# Side-chain replacements in a nanobody directed at a VOC family protein

A surface that mixes acidic, basic and nonpolar groups poses a chemical problem: a binder has to cover the nonpolar parts while compensating any charged group that it separates from water. The site examined here, on a VOC family protein from Gammaproteobacteria, presented such a mixture across helices, strands and loops.

Target sequence: MRTDTMLFARDVVATSRWYQDFLGMQSGHGGSEFEMLMDGDTLLLELHEIDADHNHGVSTTTPLGHGVLVFVHVDDPRAALGRARELGIEVLSDLQYNEQANMTEFTVRDPNGYAICICKSHWT

Starting nanobody (VHH, 117 residues): QVQLQESGGGLVEAGGSLRLSCLGSGLAFFYYYMGWFRQAPGKEREFVASISGSGSRTNYADSVKGRFTISRDNAKNTVYLQMSSLKPEDTAVYYCAGRYTDEWTVWGQGTQVTVSS

Modelled complex:
């Protein structure tokens, strides 16, 4: 069993570029309706435009970003924080060591309001 | 953060045209929805037009549909409002605004547009 995660985006092209510029993900599909964000051959996230007719029951009038936290594991969270600051990305929680999870992490807000936790586990 | 500066306002006769420009600063410009709002004396600020970061989506107030066109040039960090068939009731201060998520939080200082009858 596996899962795929689809995030709804107000502007799929701009959101895809945000993940590409900030985190080095690659576009696997492209276009204004749907996107696959990749790391090599691995699918990381899907993006879909907000469409009042085909949102699978997801509200189009409620602000996006509720009820989900996306973790992105990176090699160097401090370097990623530097890129976030260069890009003017809103930082929700600054870089810290989470002792209970044994992780170095920080959290940002994507253009649609989703919280994205950038982290590195110190478990090998 | 994005910072915004409007230009291109002025005096124009009814039926005439003007093009407003809004220069944005910062690397994040592409991620912002950009918009134009206007405020006439003694009235509340009202929505005029908006454009998504990529330019793929636009919206217009009913009062300006067919007369105004919003566009953006992301290579120049600039948003435009092409206004045509101007009416005296279009007289207002026009503001450029930016929205990163769900609120218009970045604002320019405004440019005056005056349409004479």
């Amino acid at each position: 069993m596996r899962t795929d995660t689809m995030l709804f985006a107000r502007d799929v092209v701009a959101t895809s570029r945000w993940y590409q510029d900030f985190l080095g993900m690659q576009s696997g599909h492209g276009g204004s309706e749907f996107e696959m964000l990749m790391d090599g051959d691995t699918l990381l996230l899907e993006l879909h435009e907000i469409d009042a007719d085909h949102n699978h029951g997801v509200s189009t009038t409620t602000p996006l970003g509720h009820g989900v936290l996306v973790f992105v594991h990176v090699d160097d969270p401090r370097a990623a924080l530097g890129r976030a600051r260069e890009l003017g990305i809103e930082v929700l929680s600054d870089l810290q060591y989470n002792e209970q999870a044994n992780m170095t992490e920080f959290t940002v807000r994507d253009p649609n309001g989703y919280a994205i936790c950038i982290c590195k586990s110190h478990w090998t | 953060q994005v910072q915004l500066q409007e230009s291109g306002g002025g005096l124009v006769e009814a039926g005439g045209s003007l093009r407003l420009s809004c220069l944005g600063s910062g690397l994040a410009f592409f991620y912002y929805y950009m918009g134009w709002f206007r405020q006439a004396p003694g009235k509340e600020r009202e929505f005029v037009a908006s454009i998504s970061g990529s330019g793929s989506r636009t919206n217009y107030a009913d009062s300006v549909k067919g007369r105004f066109t919003i566009s953006r040039d992301n290579a120049k960090n600039t948003v435009y409002l092409q206004m045509s068939s101007l009416k005296p009731e279009d007289t207002a201060v026009y503001y450029c605004a930016g929205r990163y998520t769900d609120e218009w939080t970045v604002w320019g200082q405004g440019t005056q547009v005056t349409v004479s009858s």

All structures were predicted, and all judgments of binding were computed from them rather than measured. Each round tested a replacement in the reference, meaning the best design up to that point. Residues are numbered sequentially along each chain, without an antibody numbering scheme.

## 1. S54G

Ser54 in the binder's CDR2 hydrogen-bonded to target Asp11 through both backbone and side chain, and lay against target Val13. S54G was predicted to be a regression from the starting design, which remained the reference.

The variant could not be placed reliably on the target. Glycine removed the hydroxyl and probably loosened the loop around the aspartate.

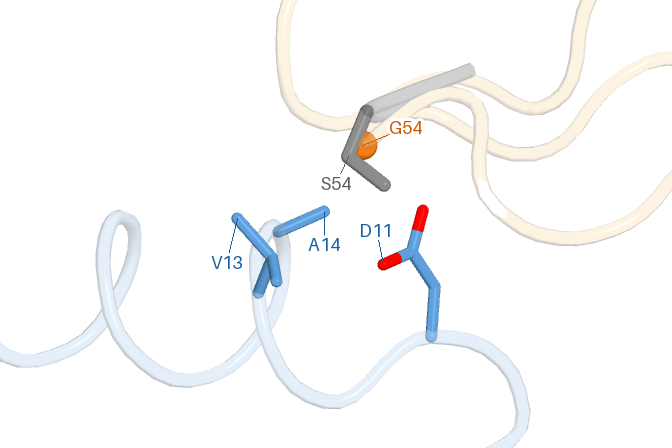
S54G near target Asp11, Val13 and Ala14, with the old side chain in gray, the new residue in orange and target residues in blue. Throughout, dashed lines are the polar contacts of just the one model drawn; some don't hold up in repeat predictions, and the text doesn't count them.

## 2. T101A

Thr101 in CDR3 rested against target Arg109 and Pro111. The binder bearing T101A outperformed the reference in the prediction, and the replacement was carried forward.

Ala101 formed a backbone-to-backbone hydrogen bond with Pro111. Binder Asp102 gained a hydrogen bond to the backbone of target Leu64, while binder Arg99 came near the similarly charged target Arg10. Removing the branched side chain may have let CDR3 settle closer, outweighing any repulsion.

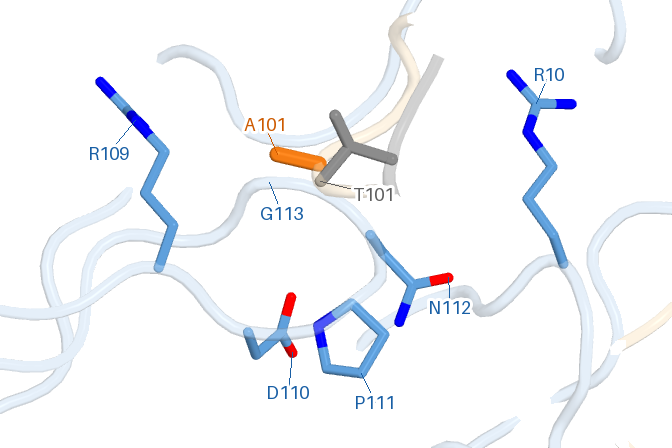
T101A with target Arg10 and the segment from Arg109 to Gly113.

## 3. Y31D

Tyr31 in CDR1 lay against Arg17 and Trp18 of a target helix and hydrogen-bonded to its Asp21. Relative to the reference, Y31D was predicted to disfavor complex formation strongly, and it was discarded.

No dependable binding geometry emerged. Aspartate lacks the reach and aromatic surface of tyrosine, and its charge was probably unwelcome near Asp21.

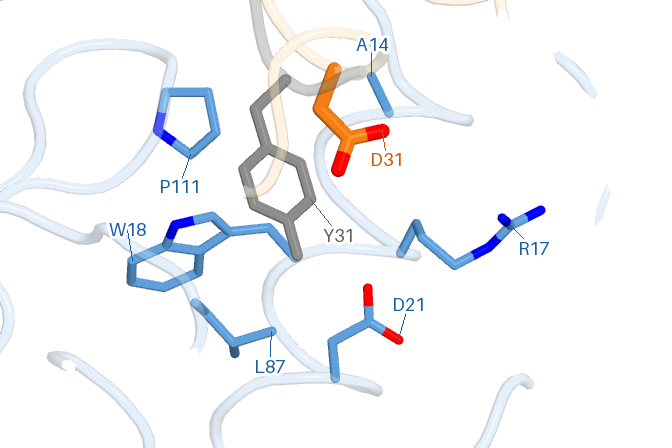
Y31D laid onto the earlier design's pose, with target residues including Arg17, Trp18 and Asp21.

## 4. Y33F

Tyr33 in CDR1 contacted target Arg10 and hydrogen-bonded to its backbone. Modelling indicated that Y33F strengthened the interface, so T101A/Y33F became the reference.

Phe33 gave up the hydrogen bond but packed against target Arg10 and Asp11. The hydroxyl may have cost more to strip of water than its bond returned.

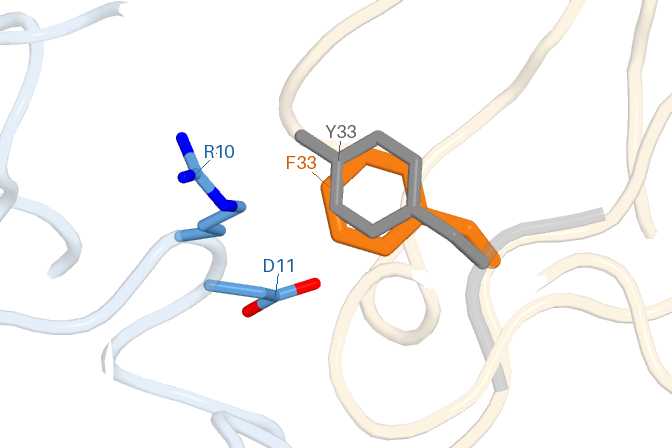
Y33F beside target Arg10 and Asp11.

## 5. G53A

Gly53 in CDR2 offered a backbone hydrogen bond to target Asp11. Carrying G53A, the modelled complex appeared about as stable as the reference, and glycine was retained.

Ala53 kept that bond and added packing against Asp11, which binder Ser52 lost. Binder Arg57 gained a hydrogen bond to the backbone of target Arg10. The methyl group seemed to redistribute contacts without net benefit.

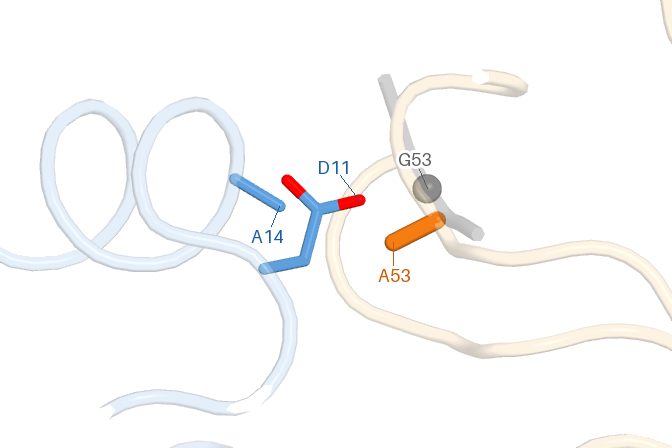
G53A beside target Asp11 and Ala14.

## 6. S56Y

Ser56 in CDR2 only grazed target Asp11. S56Y brought essentially no change in predicted binding and was not adopted.

Tyr56 reached target Ser32. That so large a ring made so little difference suggested a peripheral position with room to spare.

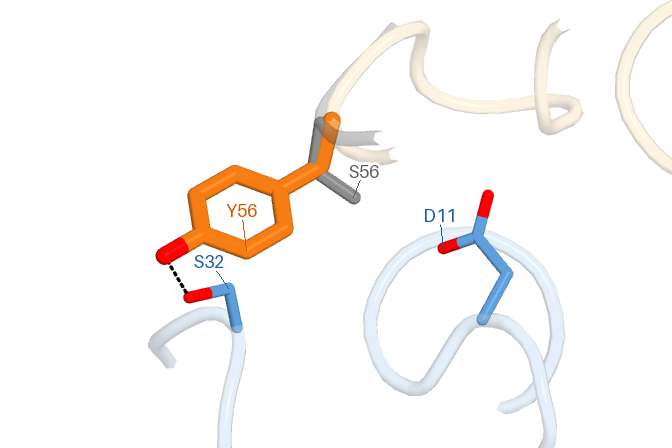
S56Y with target Asp11 and Ser32.

## 7. S54T

Binder Ser54 still held target Asp11 through its hydroxyl and backbone, next to target Val13. The binder bearing S54T was computed to underperform the reference by a wide margin, so serine stayed.

Thr54 preserved the backbone bond and the Val13 contact, but its side chain did not bond to Asp11. Binder Ser52 also lost its hydrogen bond to that residue. The added methyl group probably turned the hydroxyl away and disturbed a closely fitted network.

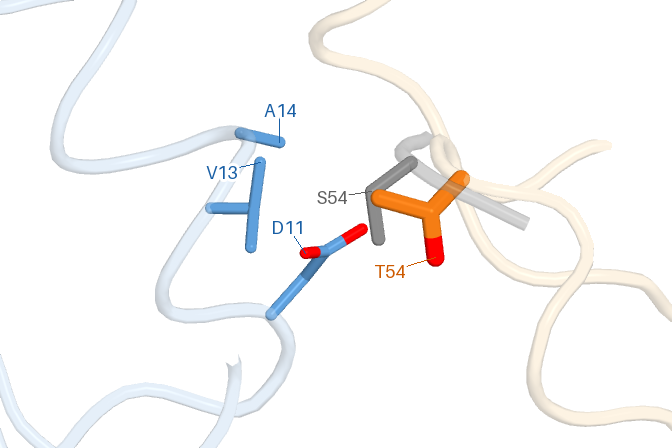
S54T with target Asp11, Val13 and Ala14.

## 8. R99L

Arg99 in CDR3 sat close to target Arg10, a pairing of positive charges. In the prediction, R99L seemed to disfavor complex formation greatly, and the reference stood.

The variant had no well-defined placement, and the contacts did not explain the loss. Arg99 may have supported the shape of CDR3.

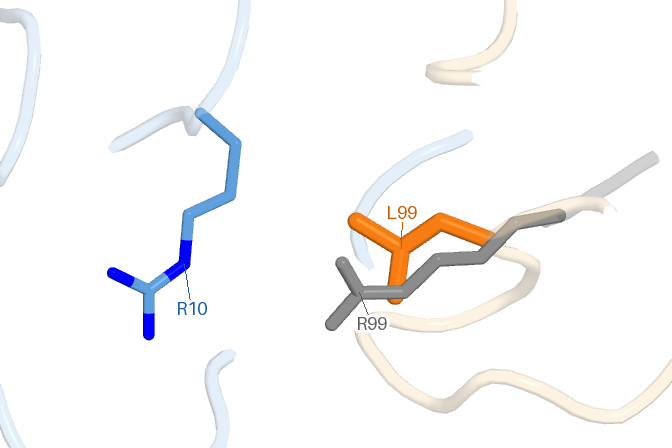
R99L near target Arg10.

## 9. Y100K

Tyr100 in CDR3 lay across target Arg109, Asp110 and Pro111, hydrogen-bonding to target Trp18 and the Arg109 backbone. According to the model, Y100K weakened the interface severely, and it was rejected.

Lys100 found no persistent partner. Binder Ala101 lost its packing against Arg109, although binder Tyr31 and Tyr32 gained packing against target Asp21 and Pro111, respectively. A flexible cation apparently could not stand in for a flat ring with a precisely held hydroxyl.

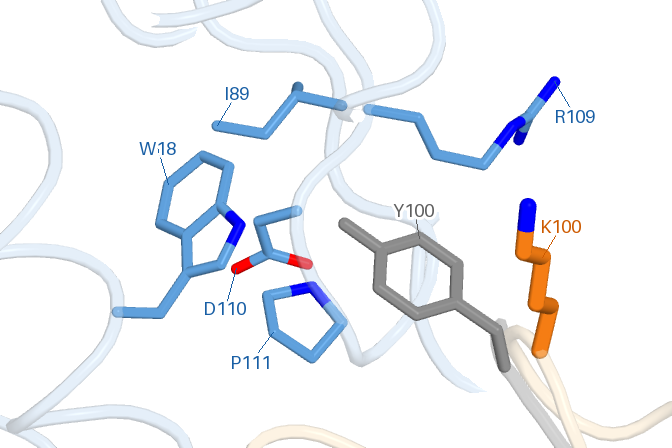
Y100K among target Trp18, Ile89, Arg109, Asp110 and Pro111.

## 10. F30M

Phe30 in CDR1 covered target Val13, Ala14 and Arg17. With F30M, the predicted complex appeared roughly as stable as the reference, which was kept.

Met30 retained only the Arg17 contact. The broader coverage by the ring therefore seemed dispensable, at least when another sizeable nonpolar side chain took its place.

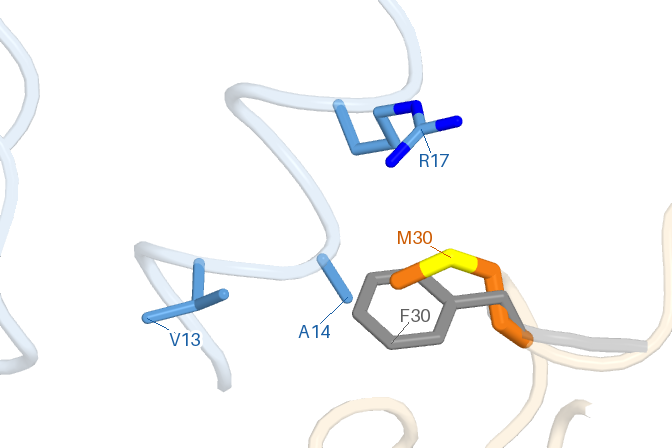
F30M with target Val13, Ala14 and Arg17.

## 11. F33D

Binder Phe33 leaned on target Arg10 and Asp11. F33D amounted to no appreciable change in computed binding, and phenylalanine remained.

Asp33 formed a salt bridge with Arg10. Binder Ser56 gained a hydrogen bond to Asp11, and binder Tyr31 and Asp102 gained packing against target Asp21 and Pro63, respectively. However, Asp102 lost its packing against Arg10 and its bond to the target Leu64 backbone, and binder Arg57 lost its salt bridge with target Glu49. Gains and losses plausibly cancelled.

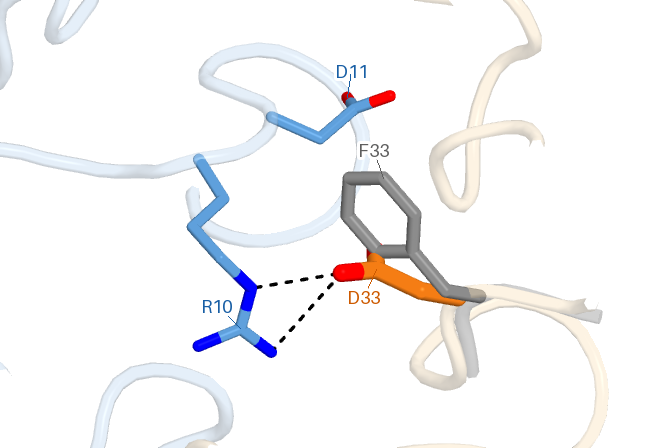
F33D beside target Arg10 and Asp11.

## 12. S54K

Binder Ser54, hydrogen-bonded to target Asp11 and touching target Val13, was next changed to lysine. Relative to the reference, S54K was predicted to disfavor association markedly, and it was dropped.

No reliable arrangement of the complex was found. Although lysine complements aspartate in charge, it was probably too long for this position. Together with the glycine and threonine results, this pointed to a need for a small, unbranched side chain bearing a hydroxyl.

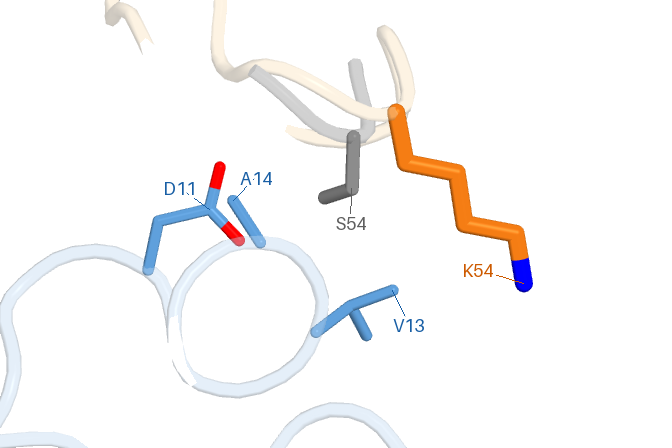
S54K with target Asp11, Val13 and Ala14.

## 13. D102Q

Asp102 in CDR3 packed against target Arg10, formed a salt bridge with it and hydrogen-bonded to the backbone of target Leu64. The model indicated that D102Q weakened the interface, so aspartate was kept.

Gln102 hydrogen-bonded to Arg10 and to the backbones of target Leu64 and Asn112, but the ion pair was gone. The salt bridge from binder Arg57 to target Glu49 also disappeared. Neutral hydrogen bonds were probably a poor substitute for a negative charge where Arg10 approached binder Arg99.

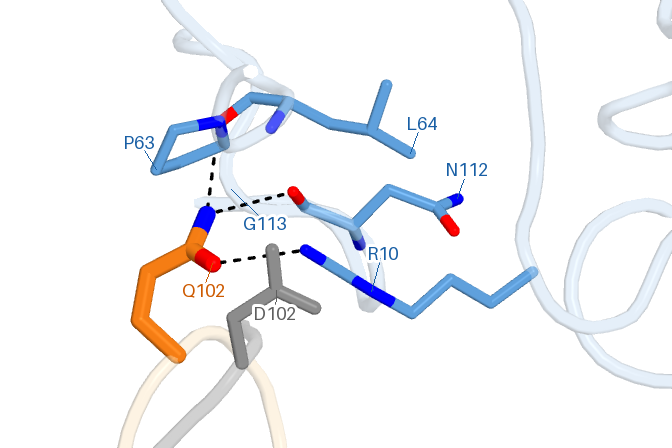
D102Q among target Arg10, Pro63, Leu64, Asn112 and Gly113.

## 14. R57K

Arg57 in CDR2 lay against target Glu49 and formed a salt bridge with it. Carrying R57K, the modelled complex appeared more stable, and T101A/Y33F/R57K became the reference.

Lys57 made packing contacts and salt bridges with both Glu49 and Asp51 of the target, and hydrogen-bonded to the target Arg10 backbone. Its compact ammonium group seemed to fit among these oxygen atoms better than the broad guanidinium group had.

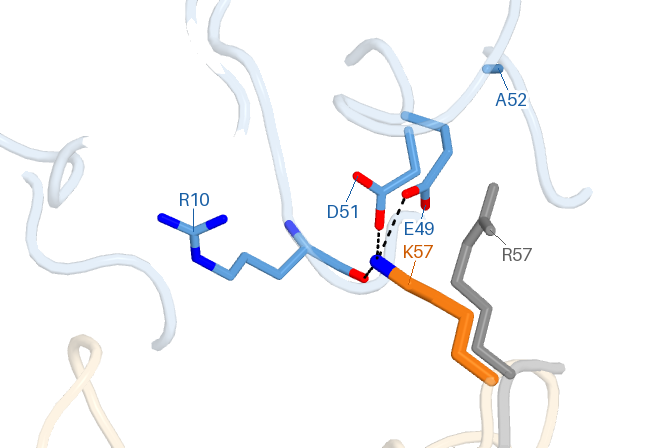
R57K with target Arg10, Glu49, Asp51 and Ala52.

## 15. Y100A

Binder Tyr100 still linked target Trp18 to the target segment from Arg109 to Pro111. Y100A was a large predicted regression from the reference and was not retained.

Ala100 merely brushed Pro111. Binder Tyr32 gained contact with that proline, while binder Phe30 lost contact with target Val13 and Ala14. As with lysine, the loss of the ring and its hydroxyl was the likely cause, although neither variant separated their contributions.

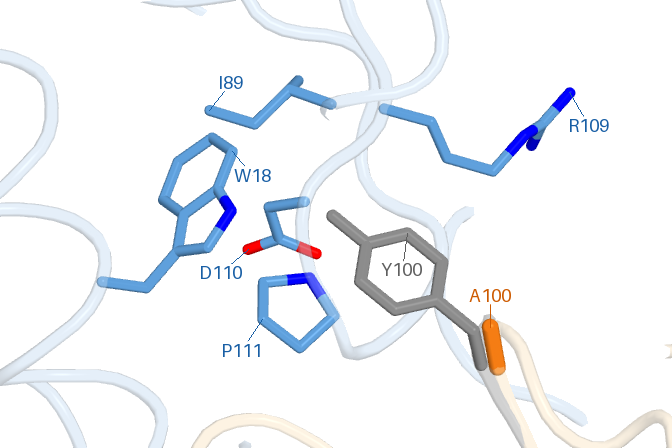
Y100A among target Trp18, Ile89, Arg109, Asp110 and Pro111.

## 16. Y31M

Binder Tyr31 rested on target Arg17 and Trp18 and hydrogen-bonded to target Asp21. The binder bearing Y31M fell far short of the reference in the prediction, and tyrosine stayed.

Met31 touched target Trp18 and Pro111 but no longer engaged Arg17 or Asp21. Binder Phe30 exchanged its contacts with target Val13 and Ala14 for Trp18, and binder Tyr100 lost packing against target Arg109. Since both aspartate and methionine fared poorly, the position appeared to need the combined shape and hydrogen bonding of tyrosine.

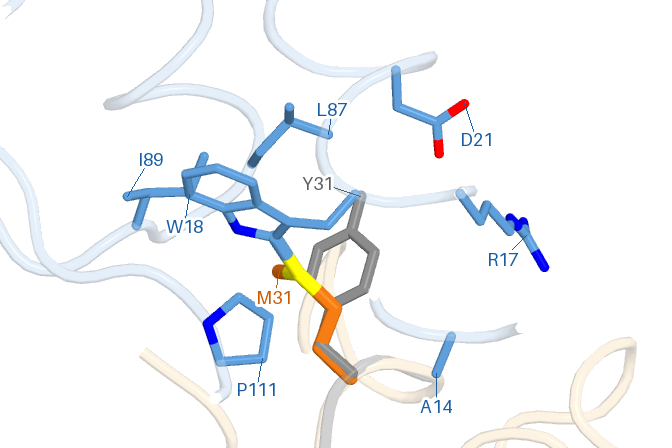
Y31M with target residues including Arg17, Trp18, Asp21 and Pro111.

## 17. K57W

Binder Lys57 paired with target Glu49 and Asp51 and bonded to the target Arg10 backbone. Relative to the reference, K57W was computed to disfavor complex formation heavily, and it was set aside.

The variant's position on the target was uncertain. Tryptophan lacks the positive charge shared by lysine and arginine, and its bulk probably suited this acidic patch poorly.

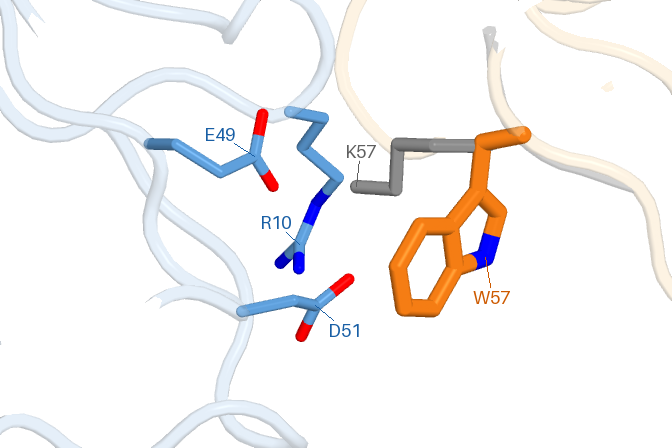
K57W laid onto the earlier design's pose, with target Arg10, Glu49 and Asp51.

## The resulting design and the target's preferences

The best design overall carried Y33F/R57K/T101A. Its predicted binding was far better than that of the starting nanobody, and its interface was modelled with moderate confidence.

Final sequence: QVQLQESGGGLVEAGGSLRLSCLGSGLAFFYYFMGWFRQAPGKEREFVASISGSGSKTNYADSVKGRFTISRDNAKNTVYLQMSSLKPEDTAVYYCAGRYADEWTVWGQGTQVTVSS

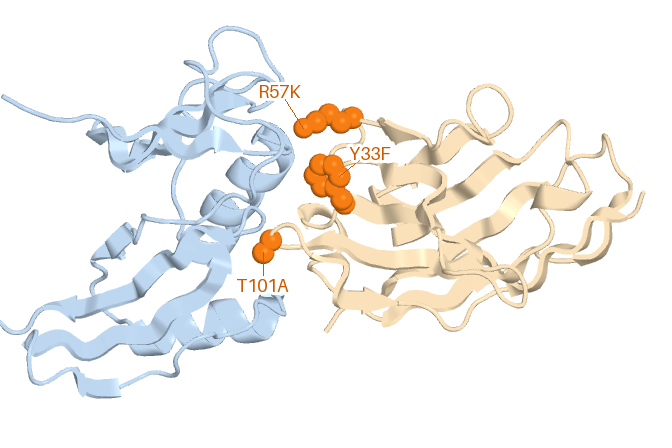
The whole final complex, with the target in pale blue, the binder in pale orange and the Y33F/R57K/T101A side chains as orange spheres.

The predictions favored a binder anchored by tyrosines: Tyr31 against target Arg17, Trp18 and Asp21, and Tyr100 between target Trp18 and the segment from Arg109 to Pro111. Around target Asp11 they favored a compact CDR2 turn, with Ser54 hydrogen-bonding alongside binder Ser52 and Gly53. Charges did best when matched in both sign and shape, with binder Lys57 facing target Glu49 and Asp51, and binder Asp102 facing target Arg10. Alanine was preferred to threonine at binder position 101, beside target Pro111, and phenylalanine to tyrosine at position 33, where aspartate did about as well as phenylalanine.

The binder tolerated F30M, G53A and S56Y without predicted gain. The predictions argued against nonaromatic residues in place of Tyr31 or Tyr100, against shrinking, branching or lengthening Ser54, and against neutral residues at positions 57 and 102. They also favored keeping binder Arg99 over leucine, despite the like charge of target Arg10 nearby.